# A nanobody interface with the biofilm growth-associated repressor

The target was the bacterial biofilm growth-associated repressor: MTRPSSVRKARTQVLKAMAHPSRLLILETLAEGERCVCDLQKLVGSDLSTVSKHLSLMRRAGLLEDRRQGLQVFYRLRVPCVMSFFACVDAVRDEGPPVQLVVSRRRA

The starting binder was a nanobody, numbered sequentially along its chain: EVQLVESGGGVVQPGGSLRLSCAASGFNFIIATLYWYRQAAGIERELIARIFSSGYRDYVDSVKGRFTISRDNSENTMYLQMNSLRAEDTGLYYCAALIYDPARNELIKYWGQGTLVTVSS

Structure prediction before any mutation:
């Protein structure tokens, strides 16, 4: 049985795993298809240990999965719907109309 | 119902400039990742530029510093500004979009028909 506090904890773990500029970039990149760690390292511009920590954190949170092919490790996005979530996050910062909800003309 | 329509191709001398446009309809443009590809005769289509919904932009080395990808979310239009054009830039230029389909819970890539760029000496 899932309790409400357990659901909030699980949501928190996922949100924390996304809460970094490099990890958000990795998520957008993996929306295109799986990538090897070497490609993700070039993208982020950080050393391998830093990129590996980002990937491991997101994998443990359930956002990514990995597979080995020879000497390379590939990562893929498990949850493509995260792209719609970014639109919602962006709407918080924009001054345009909010997404499909009852809307106040002034923010409270 | 997804449509991607390129325009702005033409014939230009080396060192010249062109601006390509990609008018998009039938999907949520704001969250899409957008791409320019090119295909020279006898060569596989290659990615040359991409722009994420976040505004992050990335280019293949051969066009860095010469080409600029941009998007106008209010007009549902993507652009490619091409400067300092070379004969090797000749080819058919395609726009593409990676679109989230909520019914399938999938990301699907769609393609335009292409616009021809000829850089003639």
């Amino acid at each position: 049985m899932t309790r409400p506090s357990s659901v909030r904890k699980a949501r928190t773990q996922v949100l924390k795993a996304m809460a970094h500029p490099s990890r958000l970039l990795i998520l957008e990149t993996l929306a295109e298809g799986e990538r090897c760690v070497c490609d993700l390292q070039k993208l982020v511009g950080s050393d391998l240990s830093t990129v590996s920590k980002h990937l491991s954190l997101m994998r443990r949170a359930g956002l990514l999965e990995d597979r080995r092919q020879g000497l390379q490790v590939f990562y893929r996005l498990r949850v493509p719907c995260v792209m719609s979530f970014f639109a919602c996050v962006d709407a918080v910062r924009d001054e345009g109309p909010p997404v499909q909800l009852v809307v106040s003309r002034r923010r409270a | 119902e997804v449509q991607l329509v390129e325009s702005g191709g033409g014939v230009v001398q080396p060192g010249g400039s062109l601006r390509l446009s990609c008018a998009a309809s039938g999907f949520n443009f704001i969250i899409a990742t957008l791409y320019w590809y090119r295909q020279a005769a006898g060569i596989e289509r290659e990615l040359i530029a991409r722009i994420f919904s976040s505004g992050y932009r990335d280019y293949v080395d051969s066009v860095k510093g010469r080409f600029t990808i941009s998007r106008d979310n209010s007009e549902n239009t993507m652009y490619l500004q091409m400067n300092s054009l070379r004969a090797e830039d000749t080819g058919l230029y395609y726009c593409a979009a990676l679109i989230y389909d909520p019914a399938r819970n999938e990301l699907i890539k769609y393609w335009g028909q292409g616009t021809l760029v000829t850089v003639s000496s």

Every structure and binding outcome described here was computed, and none was measured.

## CDR2 and CDR1 opposite target E28 and E32

Round 1 tried S54K in the binder's CDR2, which was predicted to loosen its hold on the target relative to the starting design. S54 had hydrogen-bonded to target E28 through both its backbone and its side chain, whereas the lysine variant could not be placed on the target with confidence. Lysine beside glutamate may look attractive, but a long, flexible chain probably could not reproduce the close geometry of a serine hydroxyl. The starting sequence remained the working design.

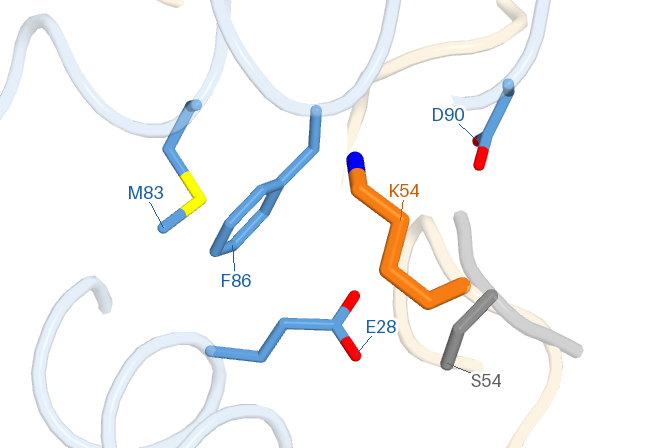
S54K is laid onto the earlier pose near target E28, M83, F86 and D90, with the old side chain gray, the new one orange and target residues blue. In every panel, a dashed line is a polar contact in that particular model; the text counts only contacts that most of the models share.

In round 2, the S53K variant was predicted to bind more weakly than the working design. This neighbouring CDR2 serine had also hydrogen-bonded to target E28, and with lysine in its place the model found no reliable binding arrangement. A complementary charge apparently did not make up for replacing a compact hydrogen-bond donor, so S53 stayed.

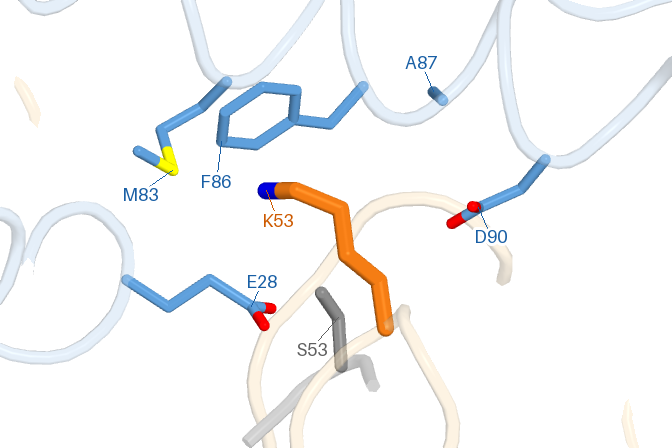
S53K is shown with target E28, M83, F86, A87 and D90.

Round 3 introduced F52S, also in CDR2, and it weakened the computed affinity. The phenylalanine ring had rested against L25, E28 and T29 on a helical part of the target, while the serine variant had no dependable placement. Even polar residues such as glutamate and threonine offer carbon atoms for a ring to cover, and serine was probably too small to cover them. The substitution was dropped.

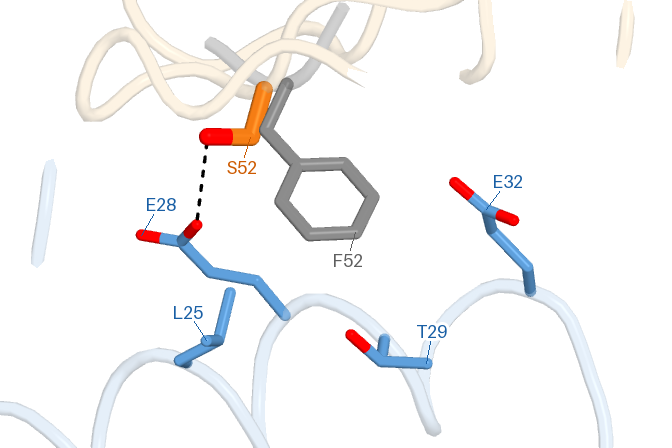
F52S is shown with target L25, E28, T29 and E32.

When the binder took on F52W in round 4, its modelled engagement with the target was impaired. The contacts of F52 with target L25, E28 and T29 gave way to an uncertain complex. Tryptophan is aromatic too, so aromatic character alone seemed insufficient, and its larger double ring may not have fitted the space. F52 was retained.

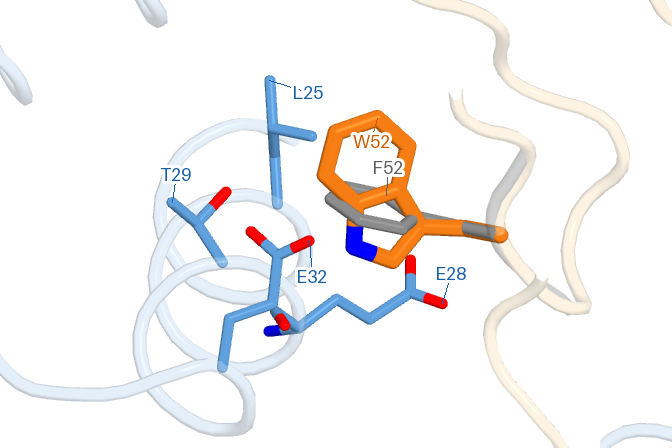
F52W is laid onto the earlier pose beside target L25, E28, T29 and E32.

In round 5, Y35K in CDR1 weakened predicted binding. The binder's Y35 had both lain against target E32 and hydrogen-bonded to it, but the lysine variant yielded no trustworthy structure of the complex. Lysine could in principle form a salt bridge with glutamate, yet it lacks the flat ring that supplies a packing surface and holds tyrosine's hydroxyl in position. The tyrosine was kept.

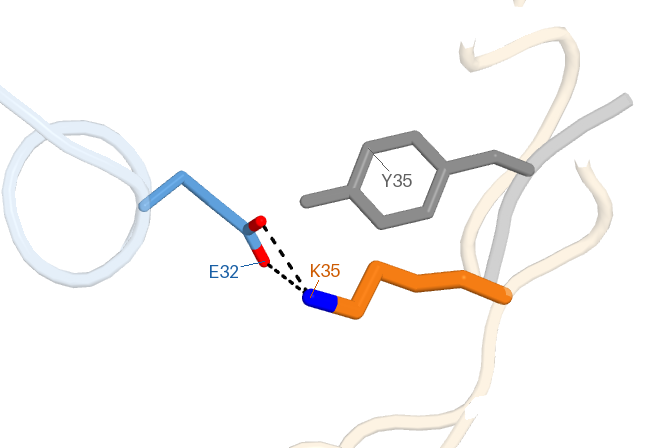
Y35K is shown with target E32.

Round 6 tested F52M, and computed binding strength came out lower than for the working design. Where phenylalanine had covered target L25, E28 and T29, methionine left the binder's position unresolved. Methionine is hydrophobic and of broadly similar size, which suggested that the rigidity and flat face of the ring mattered as well. The working design did not change.

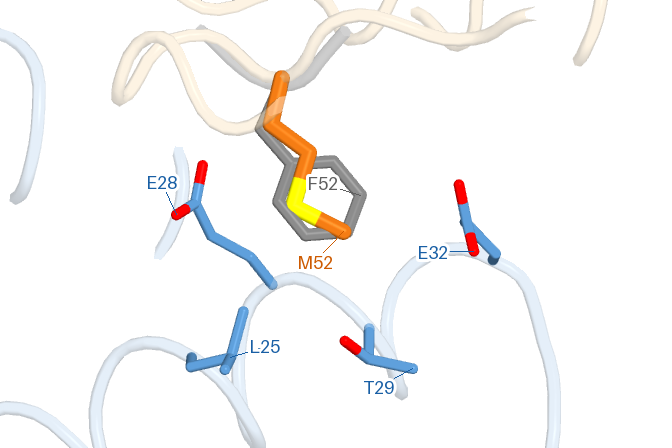
F52M is shown with target L25, E28, T29 and E32.

S54Y, in round 7, left the binder with a looser predicted hold than the working design had. Serine's hydrogen bonds to target E28 had no clear counterpart, because the variant did not settle convincingly on the target. Tyrosine retains a hydroxyl but carries it much farther from the backbone. As with lysine, the likely difficulty was a large side chain at a site of close approach, and S54 stayed.

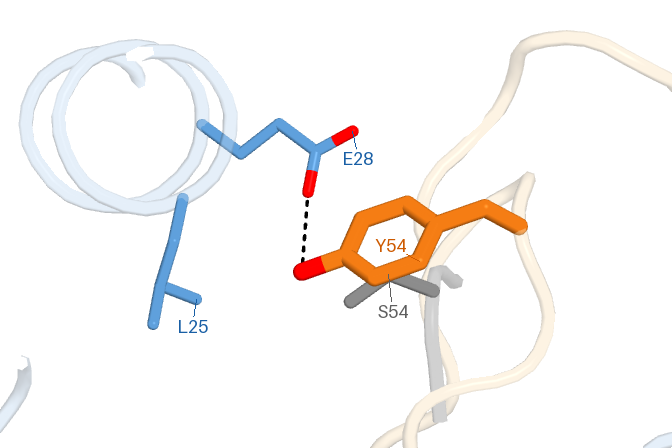
S54Y is shown with target L25 and E28.

The Y35R variant of round 8 was a weaker binder than the working design in the prediction. Tyrosine had given target E32 a ring to lean on and a hydrogen bond, while arginine produced no credible bound arrangement. Both positively charged replacements had now fared worse, suggesting that tyrosine's shape counted for more here than an opposite charge. Arginine was not carried forward.

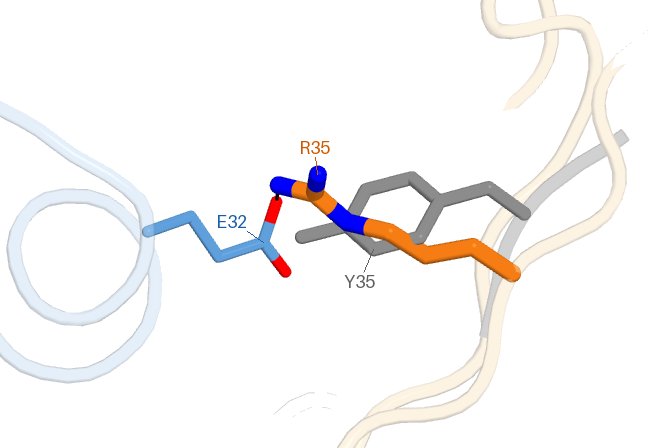
The binder's Y35R is shown with target E32.

Round 9 brought F52K, which lowered the expected affinity. The ring's contacts with target L25, E28 and T29 were replaced by a complex too uncertain to interpret. Lysine's flexible chain was probably a poor substitute for a flat hydrophobic face, and its charge would be costly to bury unless precisely paired. The starting sequence was still the working design.

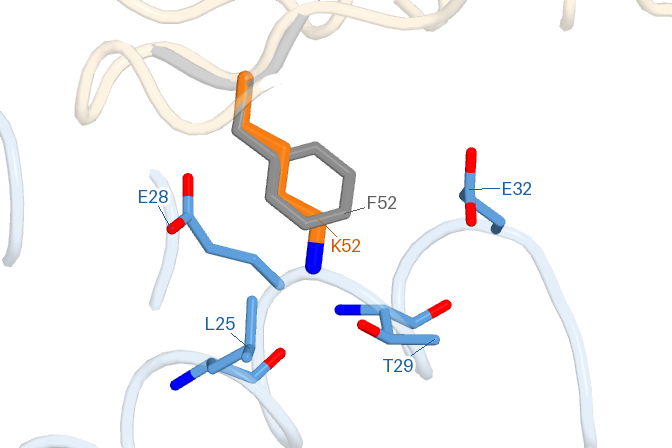
F52K is laid onto the earlier pose beside target L25, E28, T29 and E32.

## CDR3 beside target A31

With L107N in CDR3, tried in round 10, the binder's predicted engagement was enhanced. Leucine had made nonpolar contacts with target A31, P80 and M83. Asparagine instead hydrogen-bonded to the backbone of target A31, and the binder's I31 gained a contact with target M83.

The target's backbone offers polar groups even where its side chains are nonpolar, and a short amide may have suited this spot by reaching one of them. The effect of that bond could not be separated from the adjustment at binder I31. L107N entered the working design.

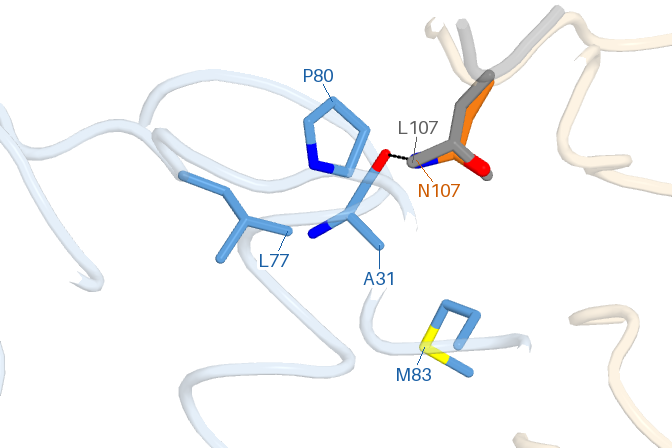
L107N is shown with target A31, L77, P80 and M83.

## CDR1 and CDR2 near the target's acidic residues

In round 11, T33S in CDR1 strengthened modelled binding relative to the working design, which now carried N107. Threonine had only grazed target E32, and serine made no consistent contact with the target. The contact between binder I31 and target M83 disappeared, as did a backbone hydrogen bond between binder S53 and target E28. These changes did not explain the improvement. T33S was carried forward alongside L107N.

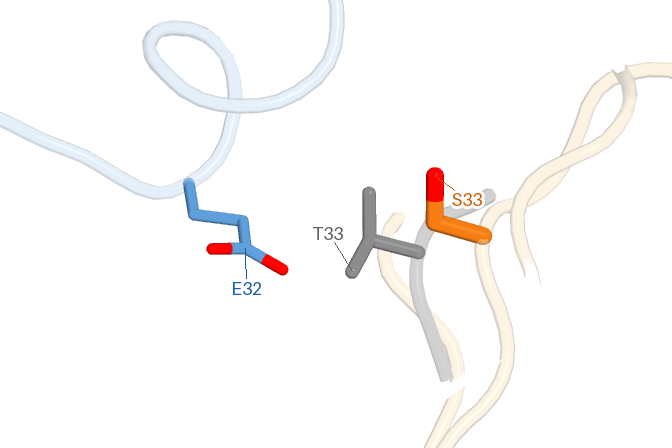
T33S is shown with target E32.

For S53E in round 12, predicted binding strength fell below that of the updated working design. In that design's model, S53 had made only light contact with target E28. Glutamate placed a negative charge close to both E28 and D90 of the target, making repulsion a plausible cause. Since lysine had also fared worse here, the position probably favored a small, neutral residue over a long one of either charge. S53 was kept.

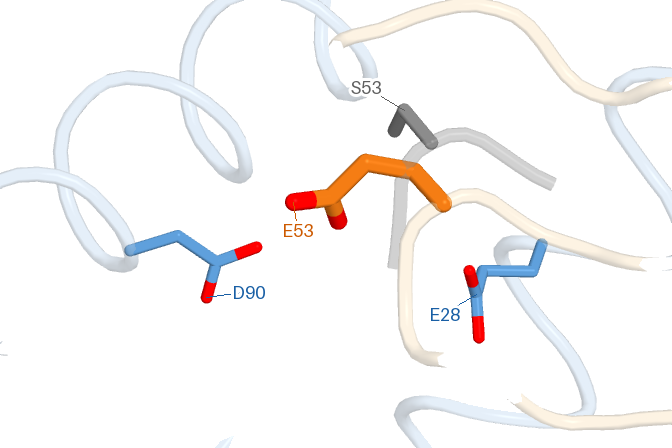
S53E is shown with target E28 and D90.

## The helical stretch from target P80 to A87

Round 13 placed Y100I in CDR3 and left the computed hold on the target looser than that of the working design. Tyrosine had lain against target P80 and C81. Isoleucine touched target M83 instead, while binder I31 picked up a contact with target S84. Aromatic rings often sit well against proline, and the new contacts apparently did not compensate for losing that pairing. Y100 remained.

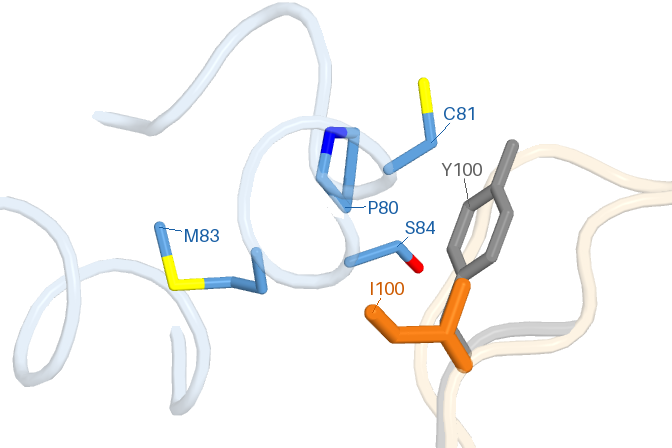
Y100I is shown with target P80, C81, M83 and S84.

In round 14, the variant with I31G in CDR1 was predicted to bind more tightly than the working design. Isoleucine had rested on target A87, whereas glycine only brushed target M83 and A87, so the contacts alone did not account for the gain. Removing a branched side chain may have eased crowding, or glycine may have let the loop adopt a more suitable shape. I31G joined T33S and L107N in the working design.

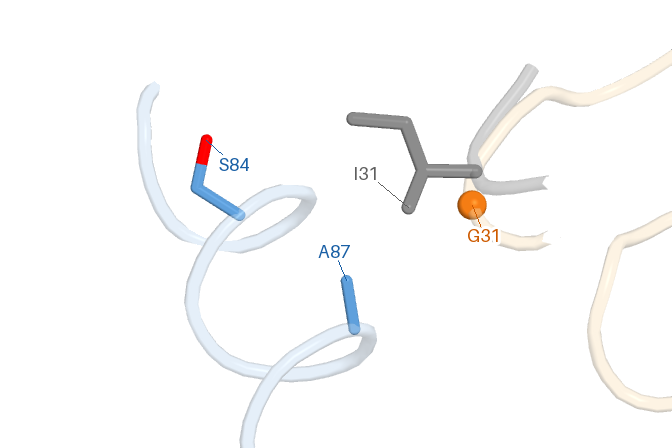
The binder's I31G is shown with target S84 and A87.

## The target surface from L25 to E32

Round 15 tested F52I, which greatly weakened the predicted affinity. In the working design, F52 spanned target L25, E28, T29 and E32. Isoleucine kept only the contact with E28, and the binder shifted on the target, with its R50 gaining a hydrogen bond to target T29. That bond evidently did not offset the loss. The shift suggested that the ring helped to set the binder's position, a role that a shorter, branched hydrophobe could not fill. F52I was discarded.

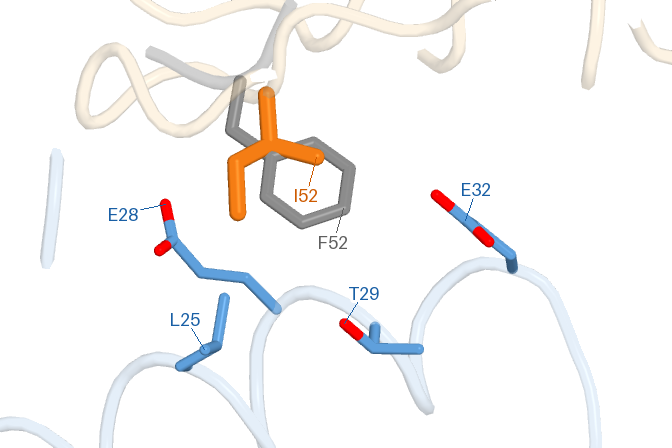
F52I is shown with target L25, E28, T29 and E32.

When the binder took on L98D in round 16, its expected engagement was severely impaired. This CDR3 leucine had sat against target A31 and E32, and the aspartate variant could not be positioned reliably. The substitution removed a nonpolar surface and would have brought a negative charge near target E32. Either effect could have contributed, and this variant did not distinguish between them. L98 stayed.

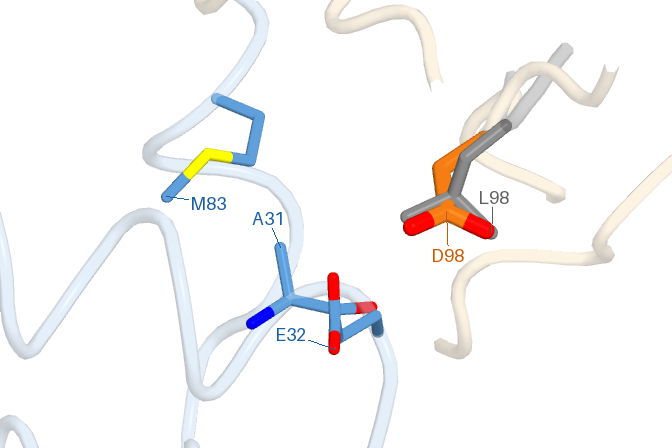
L98D is shown with target A31, E32 and M83.

In round 17, F52N sharply weakened computed binding. Asparagine touched target E28 and hydrogen-bonded to it, but lacked the ring's contacts with target L25, T29 and E32. Nearby, binder S53 gained a backbone hydrogen bond to E28, while binder S54 lost its backbone and side-chain bonds to that residue. The new polar contacts thus seemed a poor trade for broad packing and the existing bonds of S54. The working design kept F52.

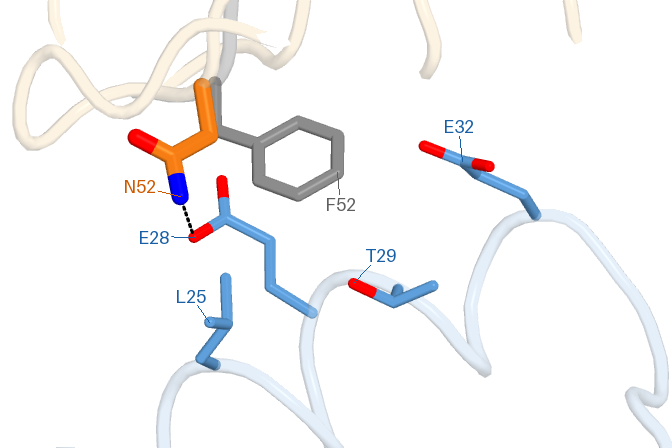
F52N is shown with target L25, E28, T29 and E32.

Round 18 tried S54E, and modelled binding strength was far lower than for the working design. Serine's hydrogen bonds to target E28 were replaced by a like charge close to that glutamate. Binder S33 gained a hydrogen bond to E28 and binder S53 a backbone one, without rescuing the result. Repulsion probably added to the problem seen with lysine and tyrosine, the loss of a small donor able to approach closely. S54E was not adopted.

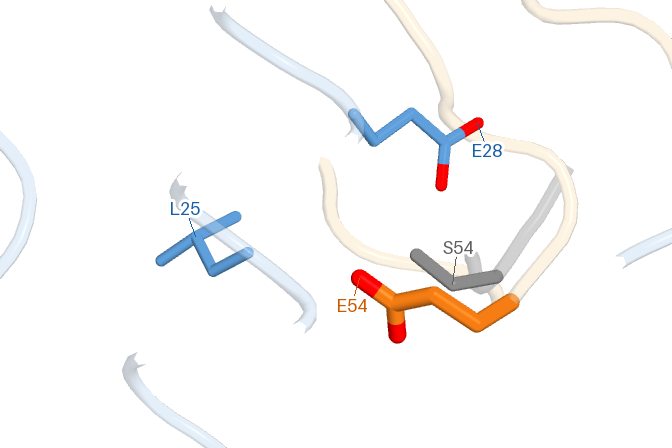
S54E is shown with target L25 and E28.

## The interface as a whole

The best design combined I31G, T33S and L107N. It was predicted to bind far better than the starting nanobody, with moderate confidence in the modelled interface.

Its sequence was: EVQLVESGGGVVQPGGSLRLSCAASGFNFIGASLYWYRQAAGIERELIARIFSSGYRDYVDSVKGRFTISRDNSENTMYLQMNSLRAEDTGLYYCAALIYDPARNENIKYWGQGTLVTVSS

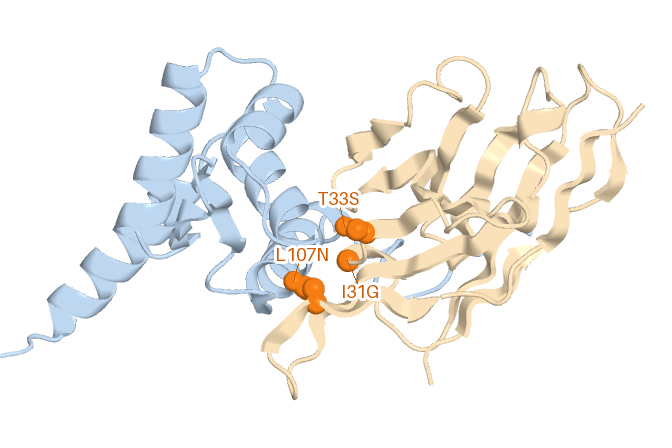
The whole final complex is shown with the target pale blue, the binder pale orange and the side chains that differ from the start as orange spheres.

The predictions favored a binder that fitted closely against the target's helical surface from L25 to E32. Phenylalanine at binder position 52 covered this surface and was preferred to every smaller, larger, flexible or polar alternative tried. Serines at binder positions 53 and 54 supplied short-reach hydrogen bonds to target E28. The binder's Y35 offered a ring and a hydroxyl to target E32, and its L98 gave nonpolar contact to target A31 and E32. Binder R50 formed a salt bridge with target E32, despite lying near the like charge of target R35, and binder Y56 rested on target L25 and L43, although neither position was varied.

Around that core, the predictions favored an aromatic residue at binder position 100 against target P80 and C81, with the untested binder N105 also touching P80. Asparagine, able to bond to the backbone of target A31, was preferred to leucine at binder position 107. Smaller residues did better at binder positions 31 and 33, for reasons the contacts left open.

The changes to avoid, according to the predictions, were replacing the F52 ring, enlarging the CDR2 serines and adding acidic residues near target E28, E32 or D90. Positive charges at binder positions 35, 52, 53 and 54 also fared worse. Although this target surface was acidic, the models appeared to reward shape and well-placed neutral hydrogen bonds more than added opposite charge.